# An antibody Fv against a bacterial Nudix hydrolase domain-containing protein

Target sequence (residues written without a prefix): MTPRVSCVFVCHDGGGEILLAKRSVRARDEPGTWDTGAGALEFGETFEQAVTREVGEEYGTAAHAIELLGVRNVLRPGSHWVALVFSVRVERAAVVNGEPHKFDELGWFRLDALPHPLHSQLPASLALLSRPAQG

Starting Fv (heavy chain H: and light chain L:, each numbered sequentially): VH: DVQLVESGGGLVQPGGSRKLSCAASGFTLSGYDMHWVRQAPEKGLEWVAYIIMFTDEKYYADTVKGRFTISRDNPKNTLFLQMTSLRSEDTAMYYCARATIKNFELGFIMDVWGAGTTVTVSS VL: DIQLTQSPASLAVSLGQRVTISCRASESLLRRGNNFLQWYQQKPGQPPKLLIYAASNLESGVPARFSGSGSGTDFSLNIHPVEEDDIAMYFCQQNLKLPLTFGGGTKLEIK

The two are predicted to dock like this:
Amino acid sequence: MTPRVSCVFVCHDGGGEILLAKRSVRARDEPGTWDTGAGALEFGETFEQAVTREVGEEYGTAAHAIELLGVRNVLRPGSHWVALVFSVRVERAAVVNGEPHKFDELGWFRLDALPHPLHSQLPASLALLSRPAQG
Amino acid sequence: DVQLVESGGGLVQPGGSRKLSCAASGFTLSGYDMHWVRQAPEKGLEWVAYIIMFTDEKYYADTVKGRFTISRDNPKNTLFLQMTSLRSEDTAMYYCARATIKNFELGFIMDVWGAGTTVTVSS
Amino acid sequence: DIQLTQSPASLAVSLGQRVTISCRASESLLRRGNNFLQWYQQKPGQPPKLLIYAASNLESGVPARFSGSGSGTDFSLNIHPVEEDDIAMYFCQQNLKLPLTFGGGTKLEIK
């Protein structure tokens, strides 16, 4: 069984708010919870290519200022993901729900006023925003 | 509204231990990076430790690593600094500080500080 | 570690004068067009108070007579006109890399 690679993207407006999506009530995993976007890294893609493609698919917009925040080794019963977590700047006015069957709602939130309930993995992804660069 | 109040300072002998508290009000402590910064008498400011928002991931200055532990009790909205193996050079005013985001490209910035609590390490 | 060197260590000026306090970093604080440097004021017997963030942005509630400038390794805090309430220590601080570091401070007095 081989670990899979995911690109998780914390999209922000260049100010103090992040973009979250409310997972469909029909989602198999954690329905109705708020999370970032994410997608599997495809064979032959760079990280930037994968993030740009997934932001376009999920939010209908271009991705700017893509920065790797960190790597999470996510082990759960029956699954193993290496999650690459990125910050991404998007143009707020250009965002649309590109996957309305997967997401019931999109919203913009400050870190001190997040919606509820949160996807179980979201807090750990957001904590990577706080890591300063190591020398 | 937003306030941080430190307590638990005092006189302690070298090699001793002391636990500082920082009570937060007007905001939910777990949603912010929280720091301890100290200032020795008539000296500058030295960053000591911080604990990352949402998780309990922690970082320490080399001068205190292995001796000090930062932690928080989210139900009580309180930050702690457990100090052990205290030395005379640990004598300082200890401040807790909240770090916030102004925008995501600027990093986290310590915007609210408590009034401090003094620890004096002396025989 | 990133060292921050402030100058002067102290100064005394007359009310209404201009003050410039210097902060030099041992390596560039510029990342993707942003400078990771703050200025703090510490009045006698009080904790530090944020004045300027990201080199030049005035914190809400701070008087407009305070301003920050500079980029890369060289930064300045300007106070004009100086008022009696400005008697304090002033510190620069970087948030680019751990450990977070502060300048040695500048003591401002009024003649």

All structures and effects described here were computed, and none was confirmed by experiment.

## Round 1

L:K97H and L:L98R left predicted affinity essentially unchanged. In CDR-L3, the histidine lay against Q134 and G135, where lysine had only grazed G135, and the arginine rested on P132 as leucine had. Elsewhere, H:Y50 lost its hydrogen bond to the S130 backbone and H:M53 left L129. The starting Fv remained the working design.

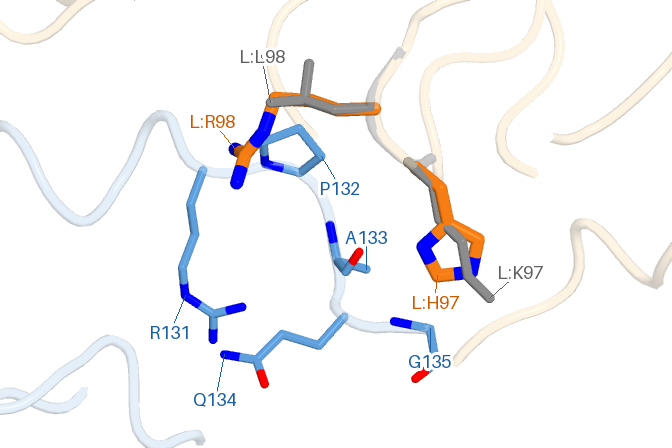
L:L98R and L:K97H beside target residues R131 to G135, with old side chains in gray, new ones in orange and the target in blue. These views use one predicted model apiece and draw its polar contacts as dashes; some don't hold up in repeat predictions, and the text doesn't count them.

## Round 2

With L:R31K and L:R32Y, predicted affinity fell sharply. Both CDR-L1 arginines had formed salt bridges with E67, on a target strand. The tyrosine hardly reached that carboxylate, and the lysine, though still positive, only brushed A133. Losing both bridges probably accounted for the fall, and the pair was discarded.

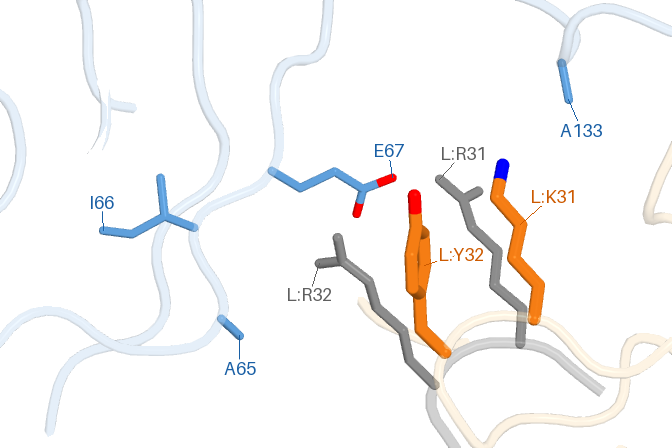
L:R31K and L:R32Y near target A65, I66, E67 and A133.

## Round 3

L:L98I made no appreciable difference to predicted affinity and was not kept. Isoleucine met P132 just as leucine had, suggesting that this loop proline was indifferent to where the side chain branched.

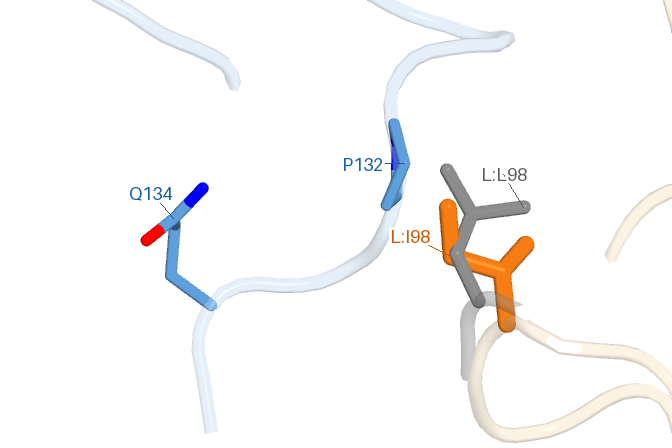
L:L98I with target P132 and Q134.

## Round 4

Combining H:Y32K, H:M53Q, H:F104Y and L:L98S produced a large fall in predicted affinity. The lysine replaced a hydrogen bond to D112 with a salt bridge, and the serine still touched P132. Glutamine, however, gave up methionine's packing on L111 and L129. The tyrosine in CDR-H3 kept phenylalanine's neighbors but lost the backbone hydrogen bond to G15. Added polarity beside the target's leucines may have been costly, although no mutation could be blamed individually. All four were dropped.

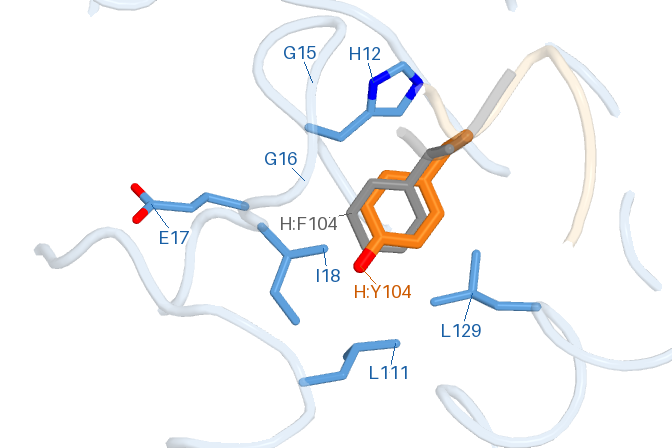
H:F104Y among target H12, G15 to I18, L111 and L129.

## Round 5

Predicted affinity held steady after H:Y32L and L:L98T. Leucine in CDR-H1 could not hydrogen-bond to D112 but packed against it and L111, while H:R98 picked up a salt bridge to D112. Threonine preserved the P132 contact. Gains and losses elsewhere appeared to cancel, and the working design stayed as it was.

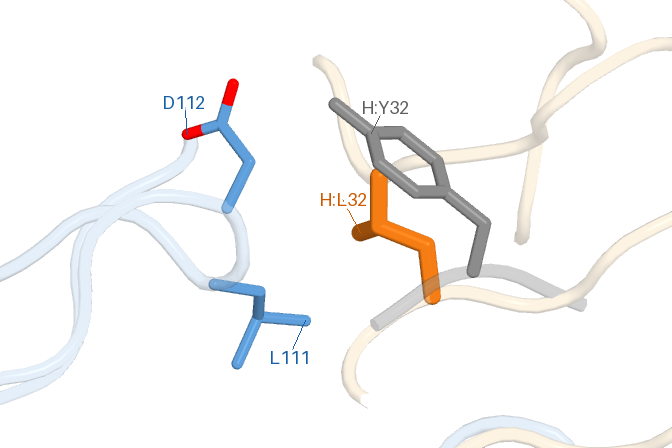
H:Y32L next to target L111 and D112.

## Round 6

H:F104S alone caused predicted affinity to fall steeply, leaving no reliably modelled complex. The phenylalanine had nestled among H12, G16, E17, I18, L111 and L129. A small polar serine was presumably a poor occupant for this partly hydrophobic site, and it was rejected.

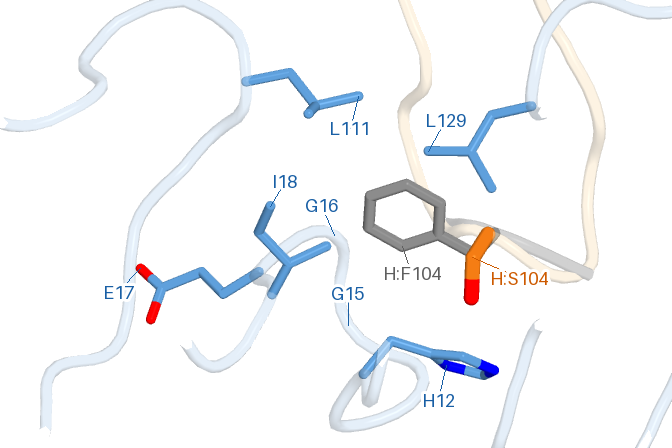
The site of H:F104S, with target H12, G15 to I18, L111 and L129.

## Round 7

H:T55R together with L:R31I lowered predicted affinity greatly, and the Fv could not be placed with confidence. Threonine in CDR-H2 had sat against helix residue A127, where arginine may have been too bulky. Isoleucine could not replace the salt bridge from L:R31 to E67. Either might have been responsible, and neither was retained.

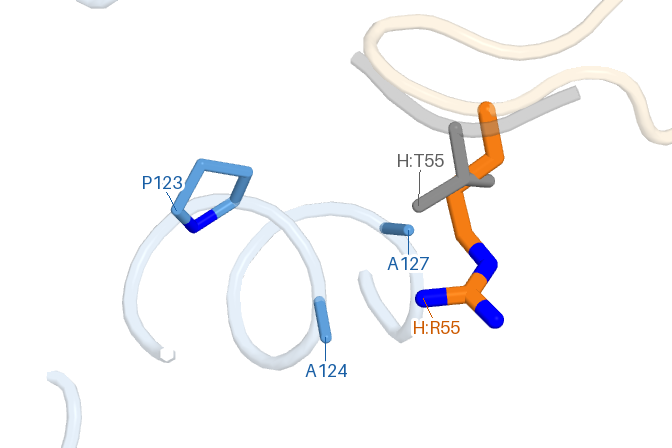
The site of H:T55R, with target P123, A124 and A127.

## Round 8

Predicted affinity fell far below that of the working design with H:F54I, H:E105D, H:F108S and L:L96W. Isoleucine kept P123 and L126 but no longer reached L114. The shorter aspartate exchanged a salt bridge with R89 for a hydrogen bond to S87, and serine kept S130 but lost L129. Tryptophan gained packing and a backbone hydrogen bond at A133, which apparently could not offset three shortened heavy-chain side chains. The set was abandoned.

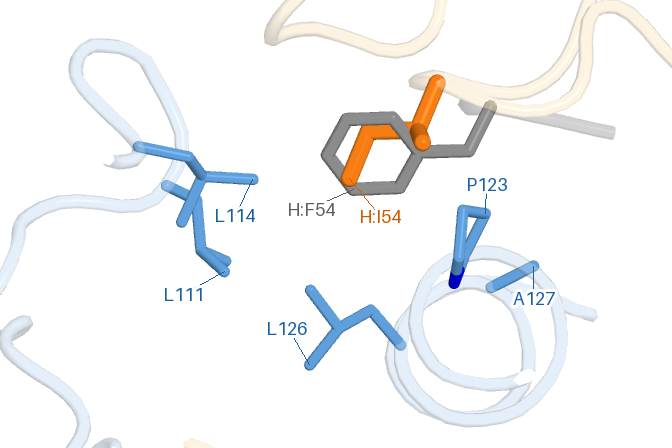
H:F54I facing target L111, L114, P123, L126 and A127.

## Round 9

H:Y59F, H:F104Y, L:L96Y and L:L98W brought a clear fall in predicted affinity. Position H:59 stayed marginal to the interface, while both new light-chain residues made backbone hydrogen bonds with A133. H:Y104 hydrogen-bonded to S87, losing its bond to G15 and its packing on G16 to I18 and L111. H:D33 gained a salt bridge to R131, but it, H:Y50 and H:I52 lost their contacts with S130. These shifts may have outweighed the gains, and nothing was carried forward.

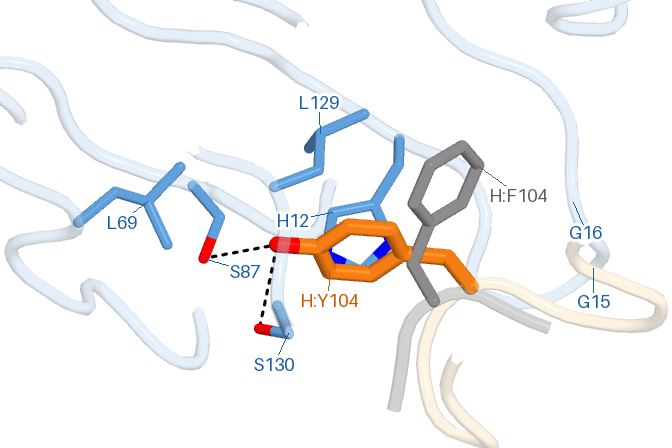
H:F104Y with target H12, G15, G16, S87 and L129.

## Round 10

Predicted affinity rose with H:D33N and H:F104V. Asparagine kept the CDR-H1 hydrogen bond to S130 without aspartate's charge. Valine packed only on H12 but preserved the backbone bond to G15, while H:I101 gained L111 and H:K102 formed a backbone bond with G16. A compact nonpolar residue may have let CDR-H3 settle against the target's glycine-rich loop, although the two mutations were not tested separately. Both entered the working design.

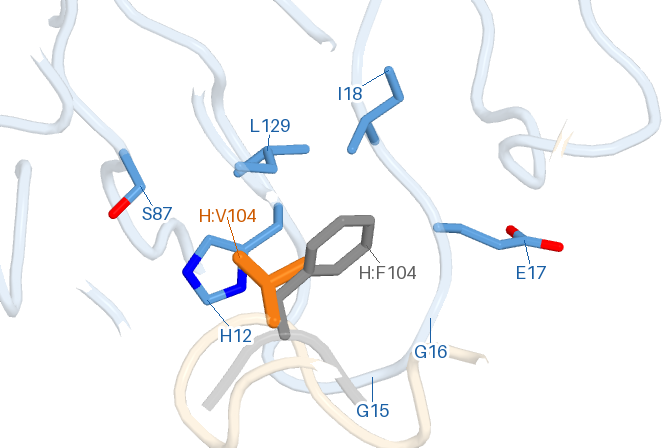
H:F104V beside target H12, G15 to I18, S87 and L129.

## Round 11

H:M53L raised predicted affinity again and was kept. Methionine in CDR-H2 had touched L111, L126 and L129, whereas leucine touched only L111, and H:E57 lost its salt bridge to R131. The contacts did not explain the improvement.

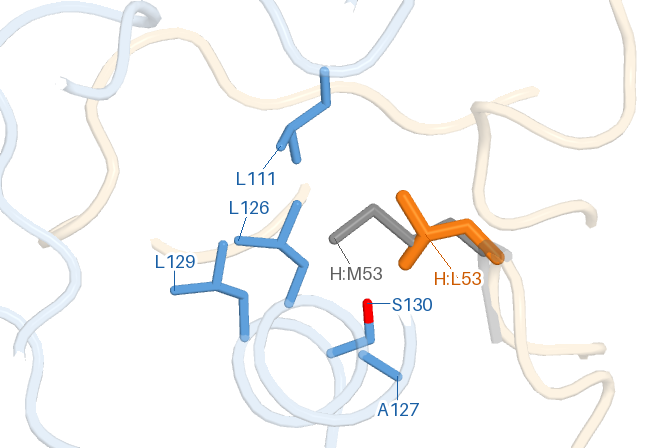
H:M53L near target L111, L126, A127, L129 and S130.

## Round 12

After H:G31Y, H:Y50P, H:I52R and H:F108Y, predicted affinity fell heavily and no dependable binding geometry emerged. Proline removed the hydroxyl that had bonded to the S130 backbone and may have distorted the base of CDR-H2. Arginine replaced packing on A127 and S130 with a positive charge near R131. The tyrosines added bulk beside L111 and polarity beside L129. These possible causes could not be separated, and all four mutations were set aside.

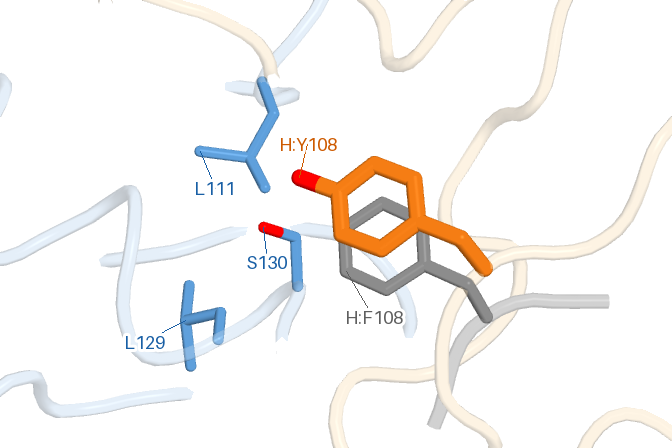
The site of H:F108Y, with target L111, L129 and S130.

## Round 13

H:N103S left predicted affinity about level. Serine retained asparagine's hydrogen bond to the G14 backbone, and the packing moved from G14 to G15. Either small polar residue seemed adequate in this part of CDR-H3, and asparagine stayed.

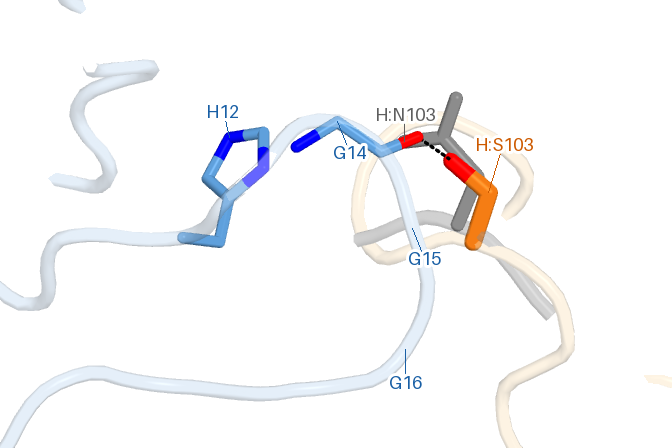
H:N103S alongside target H12, G14, G15 and G16.

## Round 14

With H:G31T, H:I52E, L:R31K and L:L96Q, predicted affinity rose. Threonine packed on D112, where glycine had only skimmed L111. Glutamate kept isoleucine's contact with A127 and added a salt bridge to R131, which also gained a hydrogen bond from H:Y59. Unlike in round 2, L:K31 maintained the bridge to E67, and glutamine made a backbone bond with A133. H:Y50 shifted from S130 to P132, and H:L53 from L111 to A127. Charge pairing at R131 was a plausible contributor, though untested alone. All four joined the working design.

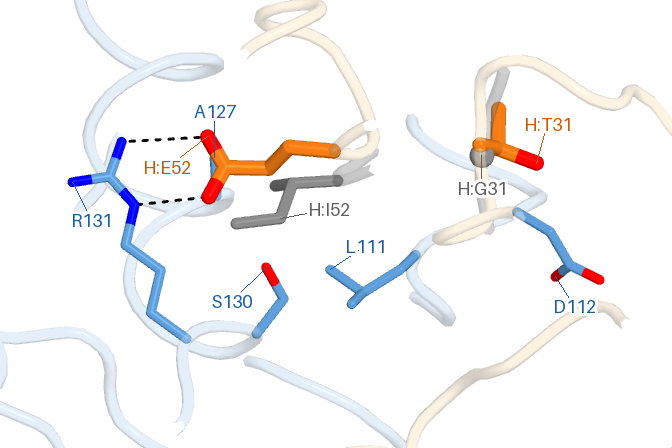
H:I52E and H:G31T with target L111, D112, A127, S130 and R131.

## Round 15

H:F54L plainly lowered predicted affinity and was not adopted. Leucine touched the same L114, P123 and L126, while H:L53 regained L111 and H:E52 lost its packing on R131. The broad aromatic ring probably covered this nonpolar patch better than an aliphatic chain could, a reading also consistent with H:F54I in round 8.

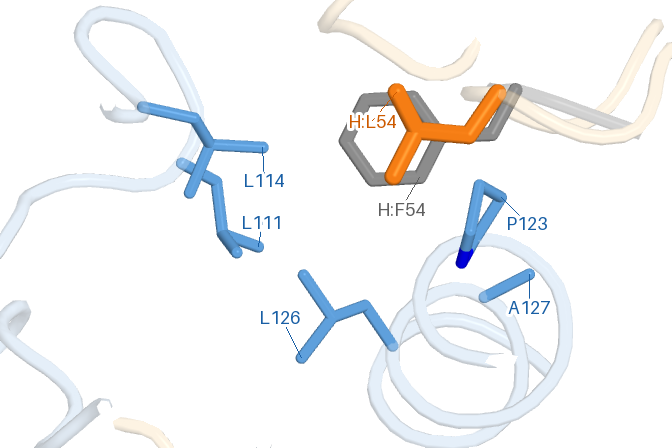
H:F54L against target L111, L114, P123, L126 and A127.

## The final design

The best design came from round 14 and carried H:G31T, H:D33N, H:I52E, H:M53L, H:F104V, L:R31K and L:L96Q. Its predicted affinity was far above that of the starting Fv, and its interface was modelled with confidence.

Final sequence: VH: DVQLVESGGGLVQPGGSRKLSCAASGFTLSTYNMHWVRQAPEKGLEWVAYIELFTDEKYYADTVKGRFTISRDNPKNTLFLQMTSLRSEDTAMYYCARATIKNVELGFIMDVWGAGTTVTVSS VL: DIQLTQSPASLAVSLGQRVTISCRASESLLKRGNNFLQWYQQKPGQPPKLLIYAASNLESGVPARFSGSGSGTDFSLNIHPVEEDDIAMYFCQQNQKLPLTFGGGTKLEIK

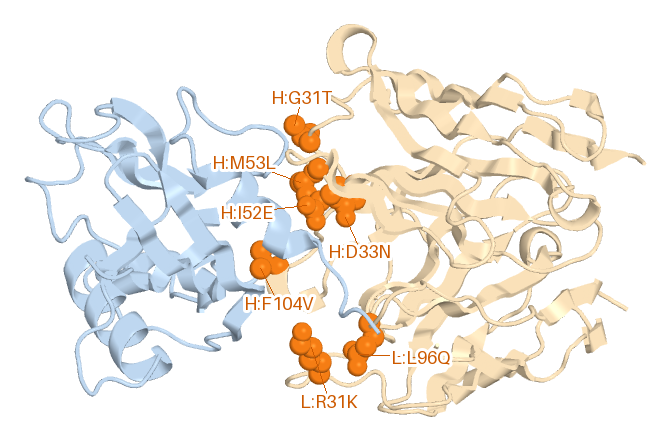
The whole final complex, with the target in pale blue, the binder in pale orange and side chains that differ from the start as orange spheres.

## What the target wants from a binder

The predictions favored nonpolar side chains on the target's hydrophobic patches: phenylalanine at H:54 against L114, P123 and L126, and leucine over methionine at H:53. At H:104, beside H12 and the glycine-rich loop, valine or phenylalanine served. H:F108 covered L111, L129 and S130, though it was never varied alone.

Around these patches, the best model paired charges: H:E52 with R131, H:E105 with R89, and L:K31 with E67, with L:R32 alongside. Hydrogen bonds ran from H:Y32 to D112, from H:N33 to S130, and from CDR-H3 and CDR-L3 to the target backbone at G14, G15 and A133. Positions L:98 and H:103 appeared tolerant.

The clearest substitutions to avoid were serine at H:104 and leucine at H:54. On evidence from combined mutations, the predictions also disfavored tyrosine at H:104, polar replacements at H:53 and H:108, arginine at H:52 or H:55, and loss of positive charge facing E67.